User: The target is lysozyme from Enterobacteriaceae.

Target sequence: MPHISSRFSSACIAFIKQWQGLSLEKYRDRQGNWVIGYGHMLTPDETLTFITPDQAEAFLLDDLNSCDMLLQNCLPELNDRFQRETLIALMFSIGHQRFYH

Starting minibinder: MSRAERARRRRSPAELTLTRVLLLILVGDDAGARRLVRRSPFRDEHEARVEELLARARGRDVEERYDVLVETYGEDELNDMVAGLMDAFRRR

Predicted starting complex, target first:
């Protein structure tokens, strides 16, 4: 089950985890959104209240893949892996509550 | 949250181009930022601001460049610009 190391550097993942922090129980952010795990924004039809650490990892990977896909669409010229990962981490920090909805 | 997102949902092509340029500045691709502005139909609108930002960003790392952008636009507006860009490409 190849995960994060085949798509994203360990440094990128560690930075995002440190920035977001981990919550295994859902909470409301400052803007009133339901959030769980490493900053994963719950959709209206997700009824999760608690998750496991493994589920938090899975949400993070899915969110990073989604962000990577969006970055490929809006900045296709940016091919340098380090710059792409840096930008993904920053977009995750800057607009993470909003860009999945 | 959703009111702000709805207000930013329909960004103009000029605004979307500017946001793409800001992201290139943020990651240190100064040459790419210049190329994008110069090749765009919005060069006259954006070039002065982009050169000002590049001058302030010179020699700075990613964190410091983020601070330059926040100083210029404010954190909430920068977030809305990025969200608007993502929404525009999600609709393609």

Advisor: All structures and effects here are computed predictions, and none has been confirmed by experiment.

User: What does R90M do to the binder?

Advisor: The predicted effect is neutral. This swap trades a charged side chain in helix 6 for a hydrophobic one, but neither version settles into a reliable position on the target, so there are no contacts to compare. The starting design remains the template.

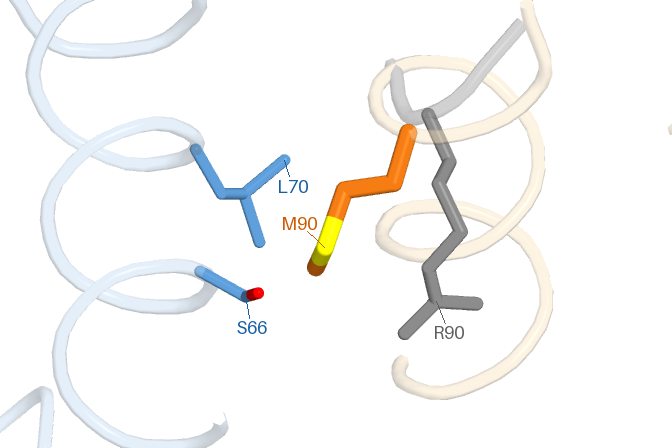
R90M near target S66 and L70, with the old binder overlaid on the new pose; old side chains are gray, new ones orange and target residues blue. Dashes in these pictures mark polar contacts in a single prediction; the text counts only contacts that most of the models share.

User: What about M86F/F89Y, in the same helix?

Advisor: This mutant comes out ahead in the prediction and becomes the template. The binder now has a defined placement, with F86 against target M91 and Y89 against target N73 and C74. A rigid ring may suit the greasy methionine, and tyrosine's hydroxyl may suit the more polar spot by the asparagine, but the swaps arrive together, so neither can take the credit.

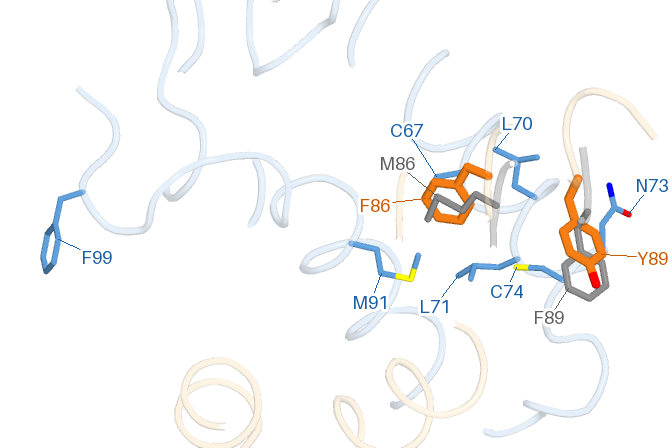
M86F/F89Y with target residues including N73, C74 and M91.

User: And V82P?

Advisor: It is expected to hurt. Binder V82 only grazes target M91 and I94, yet with proline the placement becomes uncertain. Proline lacks the backbone NH that a helix needs for hydrogen bonding, so it probably distorts helix 6.

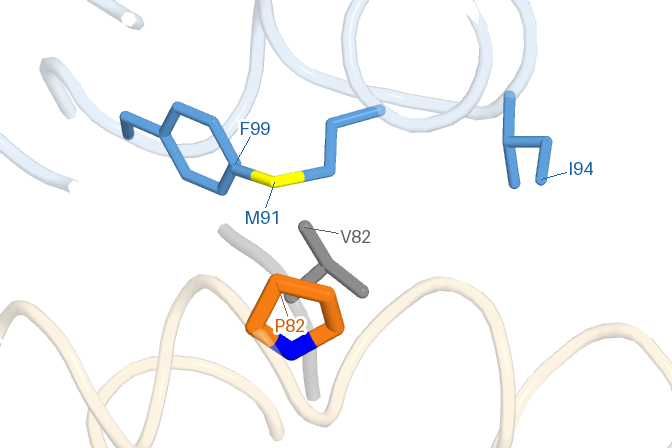
V82P beside target M91, I94 and F99.

User: How does R20H, in helix 2, fare?

Advisor: It comes out far behind in the prediction. Binder R20 hydrogen-bonds to the backbone of target C74, rests on L75 and forms a salt bridge with E77. Histidine is shorter and mostly uncharged, so it probably cannot do all three jobs, and the mutant has no dependable pose.

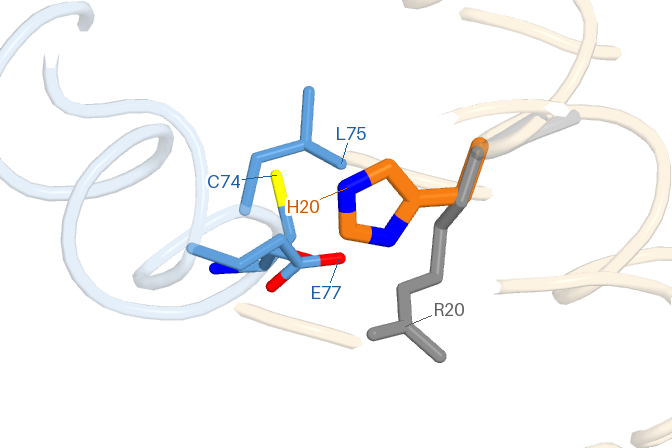
R20H overlaid on the template's pose, with target C74, L75 and E77.

User: What happens with D76E?

Advisor: The prediction is essentially unchanged. The pose shifts, but neither acidic side chain at this helix 6 position keeps in contact with the target. The template keeps D76.

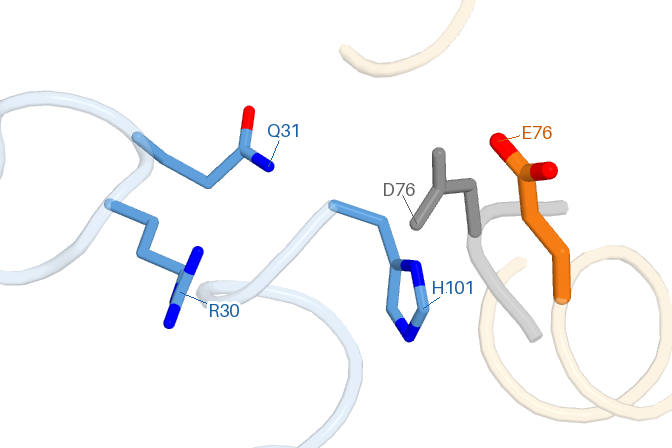
D76E with target R30, Q31 and H101.

User: What about Y89H?

Advisor: It comes out level with the template and is not kept. Histidine lies against target N73 and C74 just as tyrosine does, suggesting that a smaller polar ring can serve here. As the pose shifts, binder V82 picks up target F99 and binder L23 loses target M91.

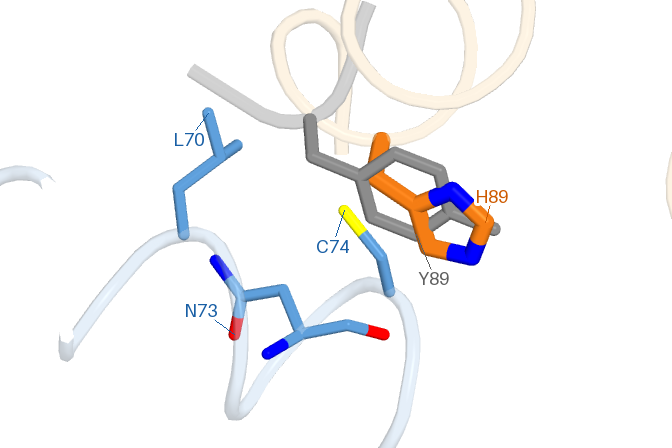
Y89H beside target L70, N73 and C74.

User: And E63V/F86V?

Advisor: The predicted effect is neutral, so the template stands. Binder position 63, in helix 5, has no lasting target contact with either side chain. In a shifted pose, binder V86 meets target L70, whereas F86 meets M91. A smaller hydrophobic residue apparently can find a different partner.

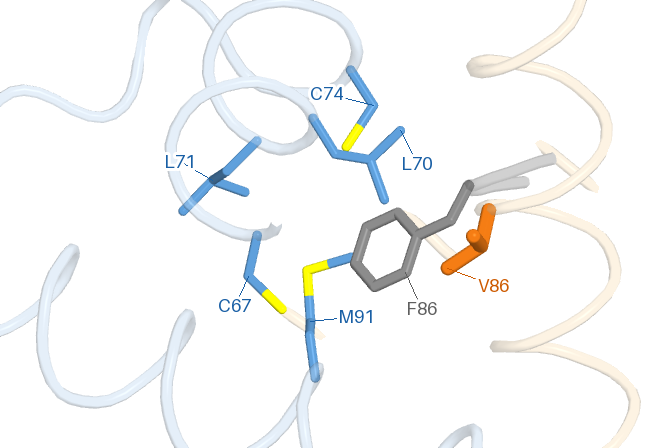
The F86V swap with target residues including L70 and M91.

User: What does Y89M do?

Advisor: Its predicted effect is negative. The binder's ring against target N73 and C74 gives way to a flexible, nonpolar chain, and the pose is no longer well defined. Since histidine is tolerated, this site may prefer a flat ring with a polar group.

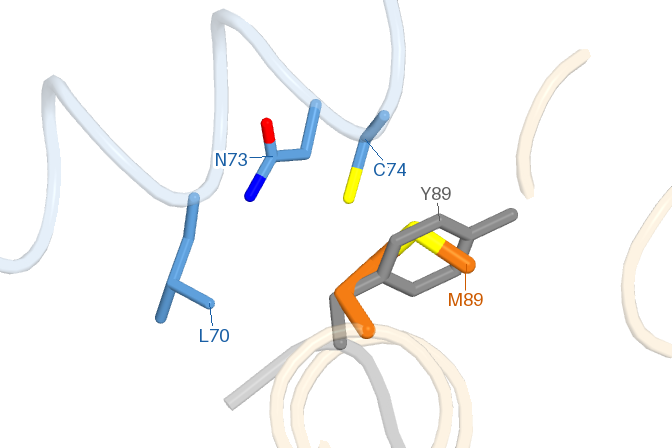
Y89M beside target L70, N73 and C74.

User: How about T19D/Y89H?

Advisor: The pair is expected to hurt badly, and no reliable placement remains. Y89H alone is neutral, which points to T19D or to the combination. Binder T19 has no persistent target contact, so contacts don't explain this. Aspartate might unsettle helix 2 right beside binder R20.

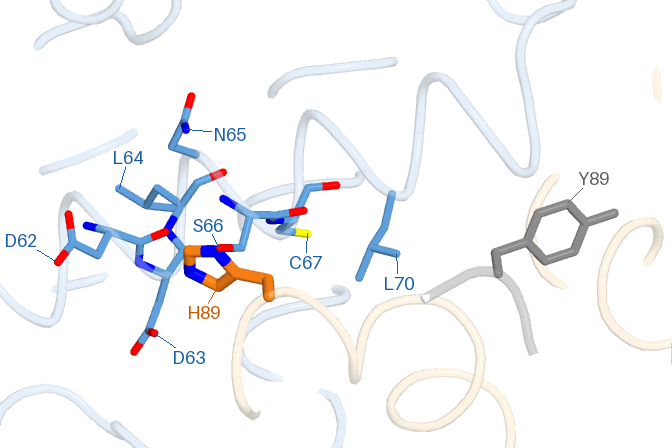
The Y89H swap overlaid on the template's pose, with target residues including S66, C67 and L70.

User: What about D80M?

Advisor: It makes no real difference in the prediction and is left behind. Neither side chain at this helix 6 position stays in touch with the target. The pose moves, with binder V82 gaining target F99 and binder L23 giving up target M91.

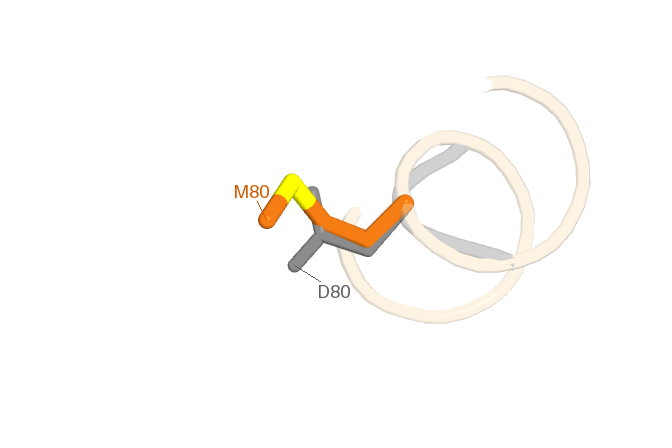
D80M with the old binder overlaid on the new pose and no target residue near enough to draw.

User: And L24Q?

Advisor: This mutant comes out behind in the prediction. Binder L24, in helix 2, nestles against L75 and L78 in a target loop. Glutamine's polar amide is probably a poor partner for two leucines, and the placement turns uncertain.

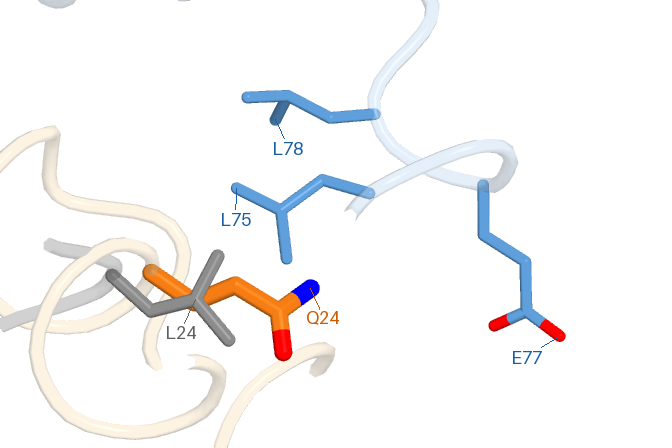
L24Q beside target L75, E77 and L78.

User: What happens with L23S/Y89L?

Advisor: The predicted effect is strongly negative, with no trustworthy pose. Binder L23, in helix 2, sits against target L75, L87 and M91, a hydrophobic patch that small, polar serine would cover poorly. Y89L also removes the ring beside target N73 and C74, so either swap or both could be responsible.

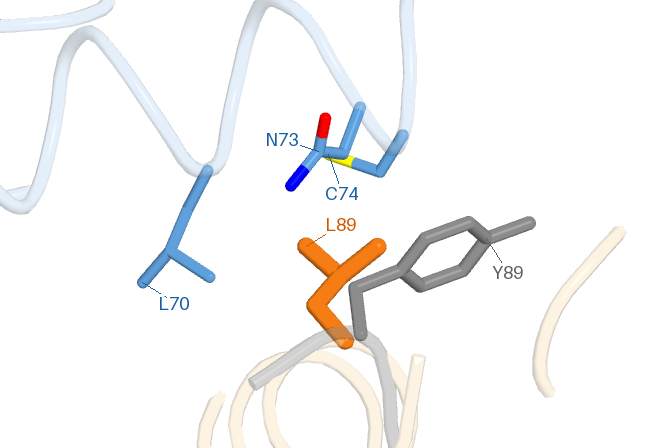
The Y89L swap overlaid on the template's pose, with target L70, N73 and C74.

User: What about L23V alone?

Advisor: It is expected to hurt a great deal, and the binder loses its defined placement. Valine is still hydrophobic, but it is shorter than leucine and less comfortable in a helix. Greasiness alone seems insufficient to bridge target L75, L87 and M91.

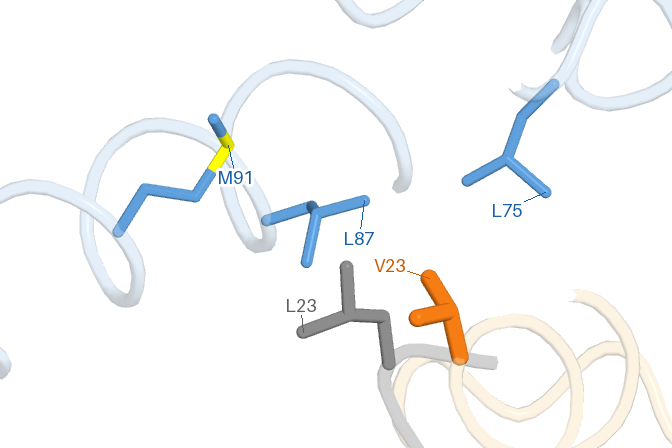
L23V facing target L75, L87 and M91.

User: And L23W/E63V?

Advisor: This mutant falls far behind in the prediction and has no settled pose. E63V lies away from the contacts and appears in an earlier neutral pair, so L23W is the likelier cause. Tryptophan may be too bulky for the space among target L75, L87 and M91, just as valine seems too short.

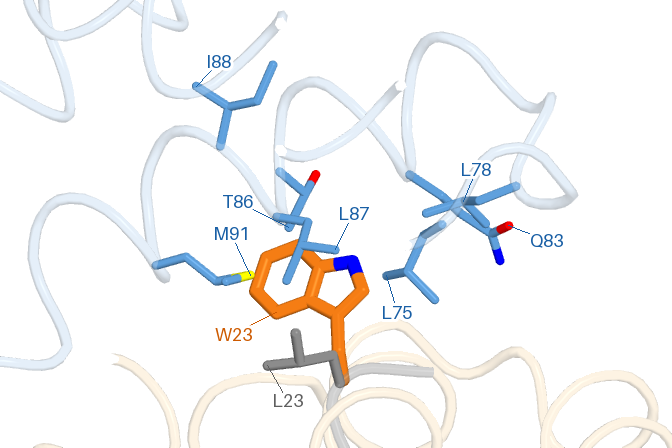
The L23W swap overlaid on the template's pose, with target residues including L75, L87 and M91.

User: How does A83V fare?

Advisor: It comes out far ahead in the prediction and is the new template. Binder A83, in helix 6, has no steady target partner, while valine just brushes target I94. The pose shifts, so binder V27 gains target T86, while binder L23 loses target M91 and binder Y66 loses target I94. So light a touch hardly explains the size of the effect; the extra hydrophobic bulk may help the whole binder sit better.

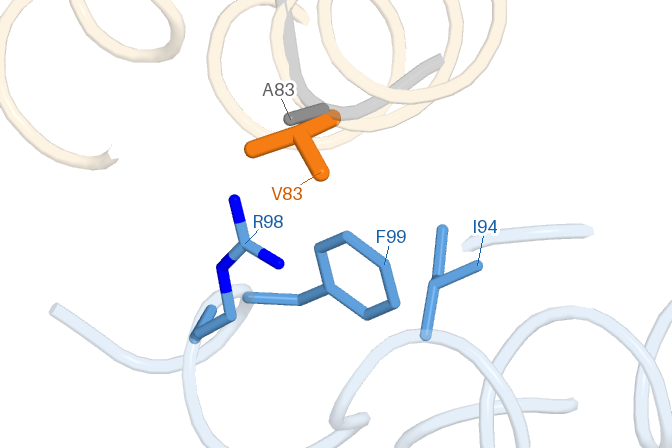
A83V with the old binder overlaid on the new pose, near target I94, R98 and F99.

User: What does V83D/Y89N do to that template?

Advisor: The predicted effect is negative and large. Binder D83 loses the touch on target I94, and binder N89 keeps target C74 but not N73. Elsewhere, binder V27 comes off target T86 and binder V82 off target I94, though binder L26 gains target L90. A charge near a hydrophobic patch and a missing ring are both plausible costs, and this mutant cannot separate them.

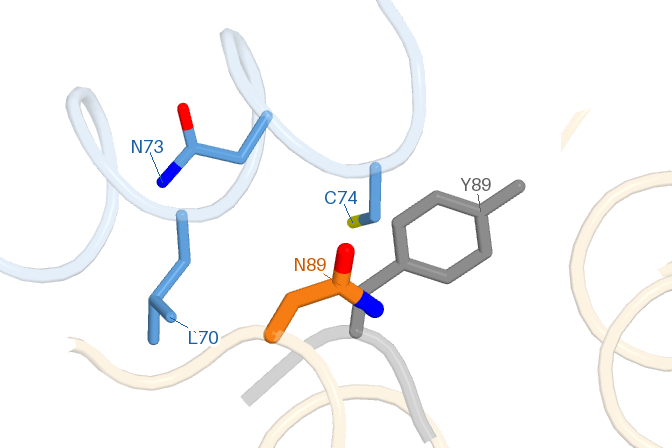
The Y89N swap beside target L70, N73 and C74.

User: What about L26Q/F86T?

Advisor: It ends up far behind in the prediction. In helix 2, binder L26 skims target L87 and L90, and glutamine lies against L90. Binder F86 now spans target L71, C74 and M91, whereas threonine meets only F99. Both swaps bring polar groups to hydrophobic surfaces, which may be the trouble, but their shares are unknown.

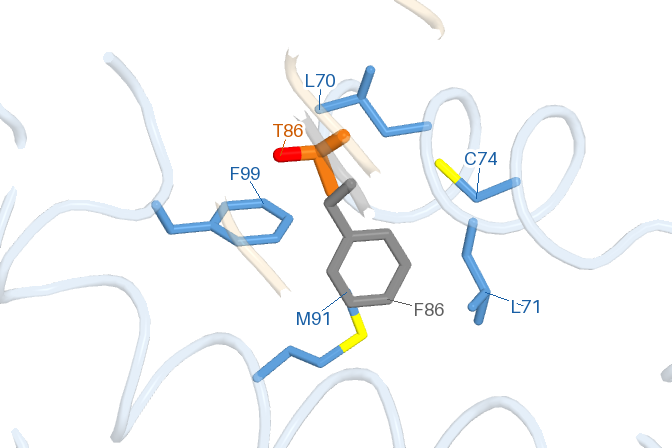
The F86T swap with target residues including L71, C74, M91 and F99.

User: And R8K/V27Y?

Advisor: These are expected to hurt severely, leaving no reliable pose. Binder R8, in helix 1, has no regular target contact, and lysine keeps its charge. Binder V27, in helix 2, fits against target Q83, T86 and L87, and its backbone hydrogen-bonds to Q83. Tyrosine could crowd that close approach, making it the likelier cause, though it is not tested alone.

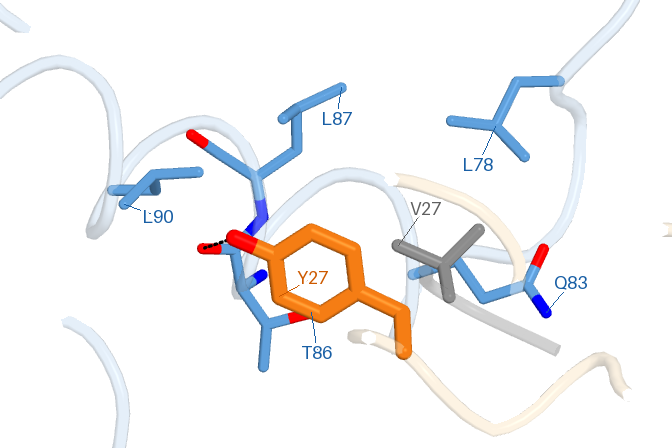
The V27Y swap with target residues including Q83, T86 and L87.

User: What happens with D87Q?

Advisor: The predicted effect is positive, and this mutant becomes the template. Binder D87, in helix 6, makes no stable target contact, whereas glutamine hydrogen-bonds to the backbone of target R98 and leans on F99. Its longer reach and its amide, which can donate a hydrogen bond, probably allow this. Binder D80 also gains a salt bridge to target R98, binder V83 meets that same arginine, and binder R20 settles against target C74.

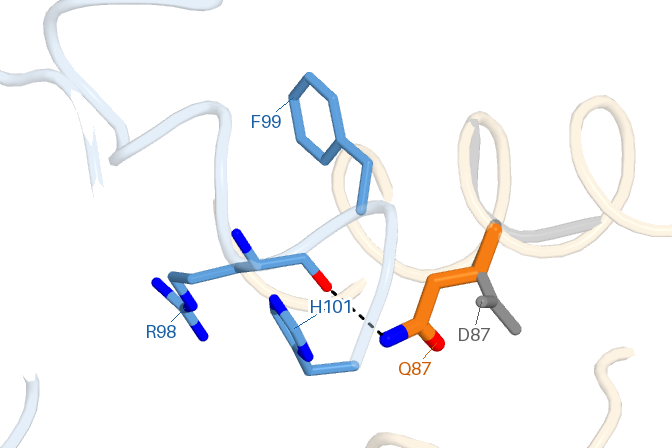
D87Q beside target R98, F99 and H101.

User: Which design is best overall?

Advisor: The one carrying A83V/M86F/D87Q/F89Y, all in helix 6. It comes out far ahead of the start in the prediction, with a confidently modelled interface.

Final sequence: MSRAERARRRRSPAELTLTRVLLLILVGDDAGARRLVRRSPFRDEHEARVEELLARARGRDVEERYDVLVETYGEDELNDMVVGLFQAYRRR

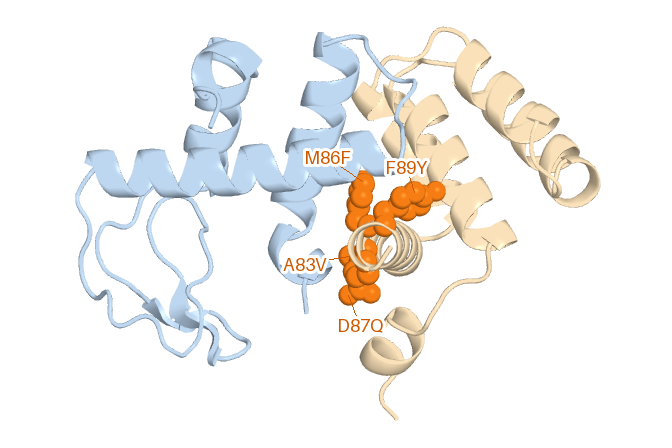
The final complex, with the target pale blue, the binder pale orange and the changed side chains as orange spheres.

User: What does this target want from a binder?

Advisor: The predictions favor two helices covering a largely hydrophobic surface, with polar contacts around it. In binder helix 2, they favor leucines at 23 and 24 against target L75, L87 and L78, and a compact valine at 27 against target Q83, T86 and L87. They also favor arginine at 20, which reaches the backbone of target C74. Binder R35 and R39 pair with target E77 in the final model, though neither is tested.

In helix 6, they favor valine at 83 by target R98 and F99, glutamine at 87 for the backbone of R98, and tyrosine or histidine at 89 against target N73 and C74. Position 86 appears to need a hydrophobic side chain, and the final phenylalanine touches target L70, L71, C74, M91 and F99. Binder D80 and R90 show no clear preference when swapped, but end up contacting target R98 and target L70, F99 and Y100, respectively.

The predictions argue against proline within helix 6, shortening or enlarging binder L23, losing the arginine at 20 or the ring at 89, and putting polar side chains against the target's hydrophobic patches.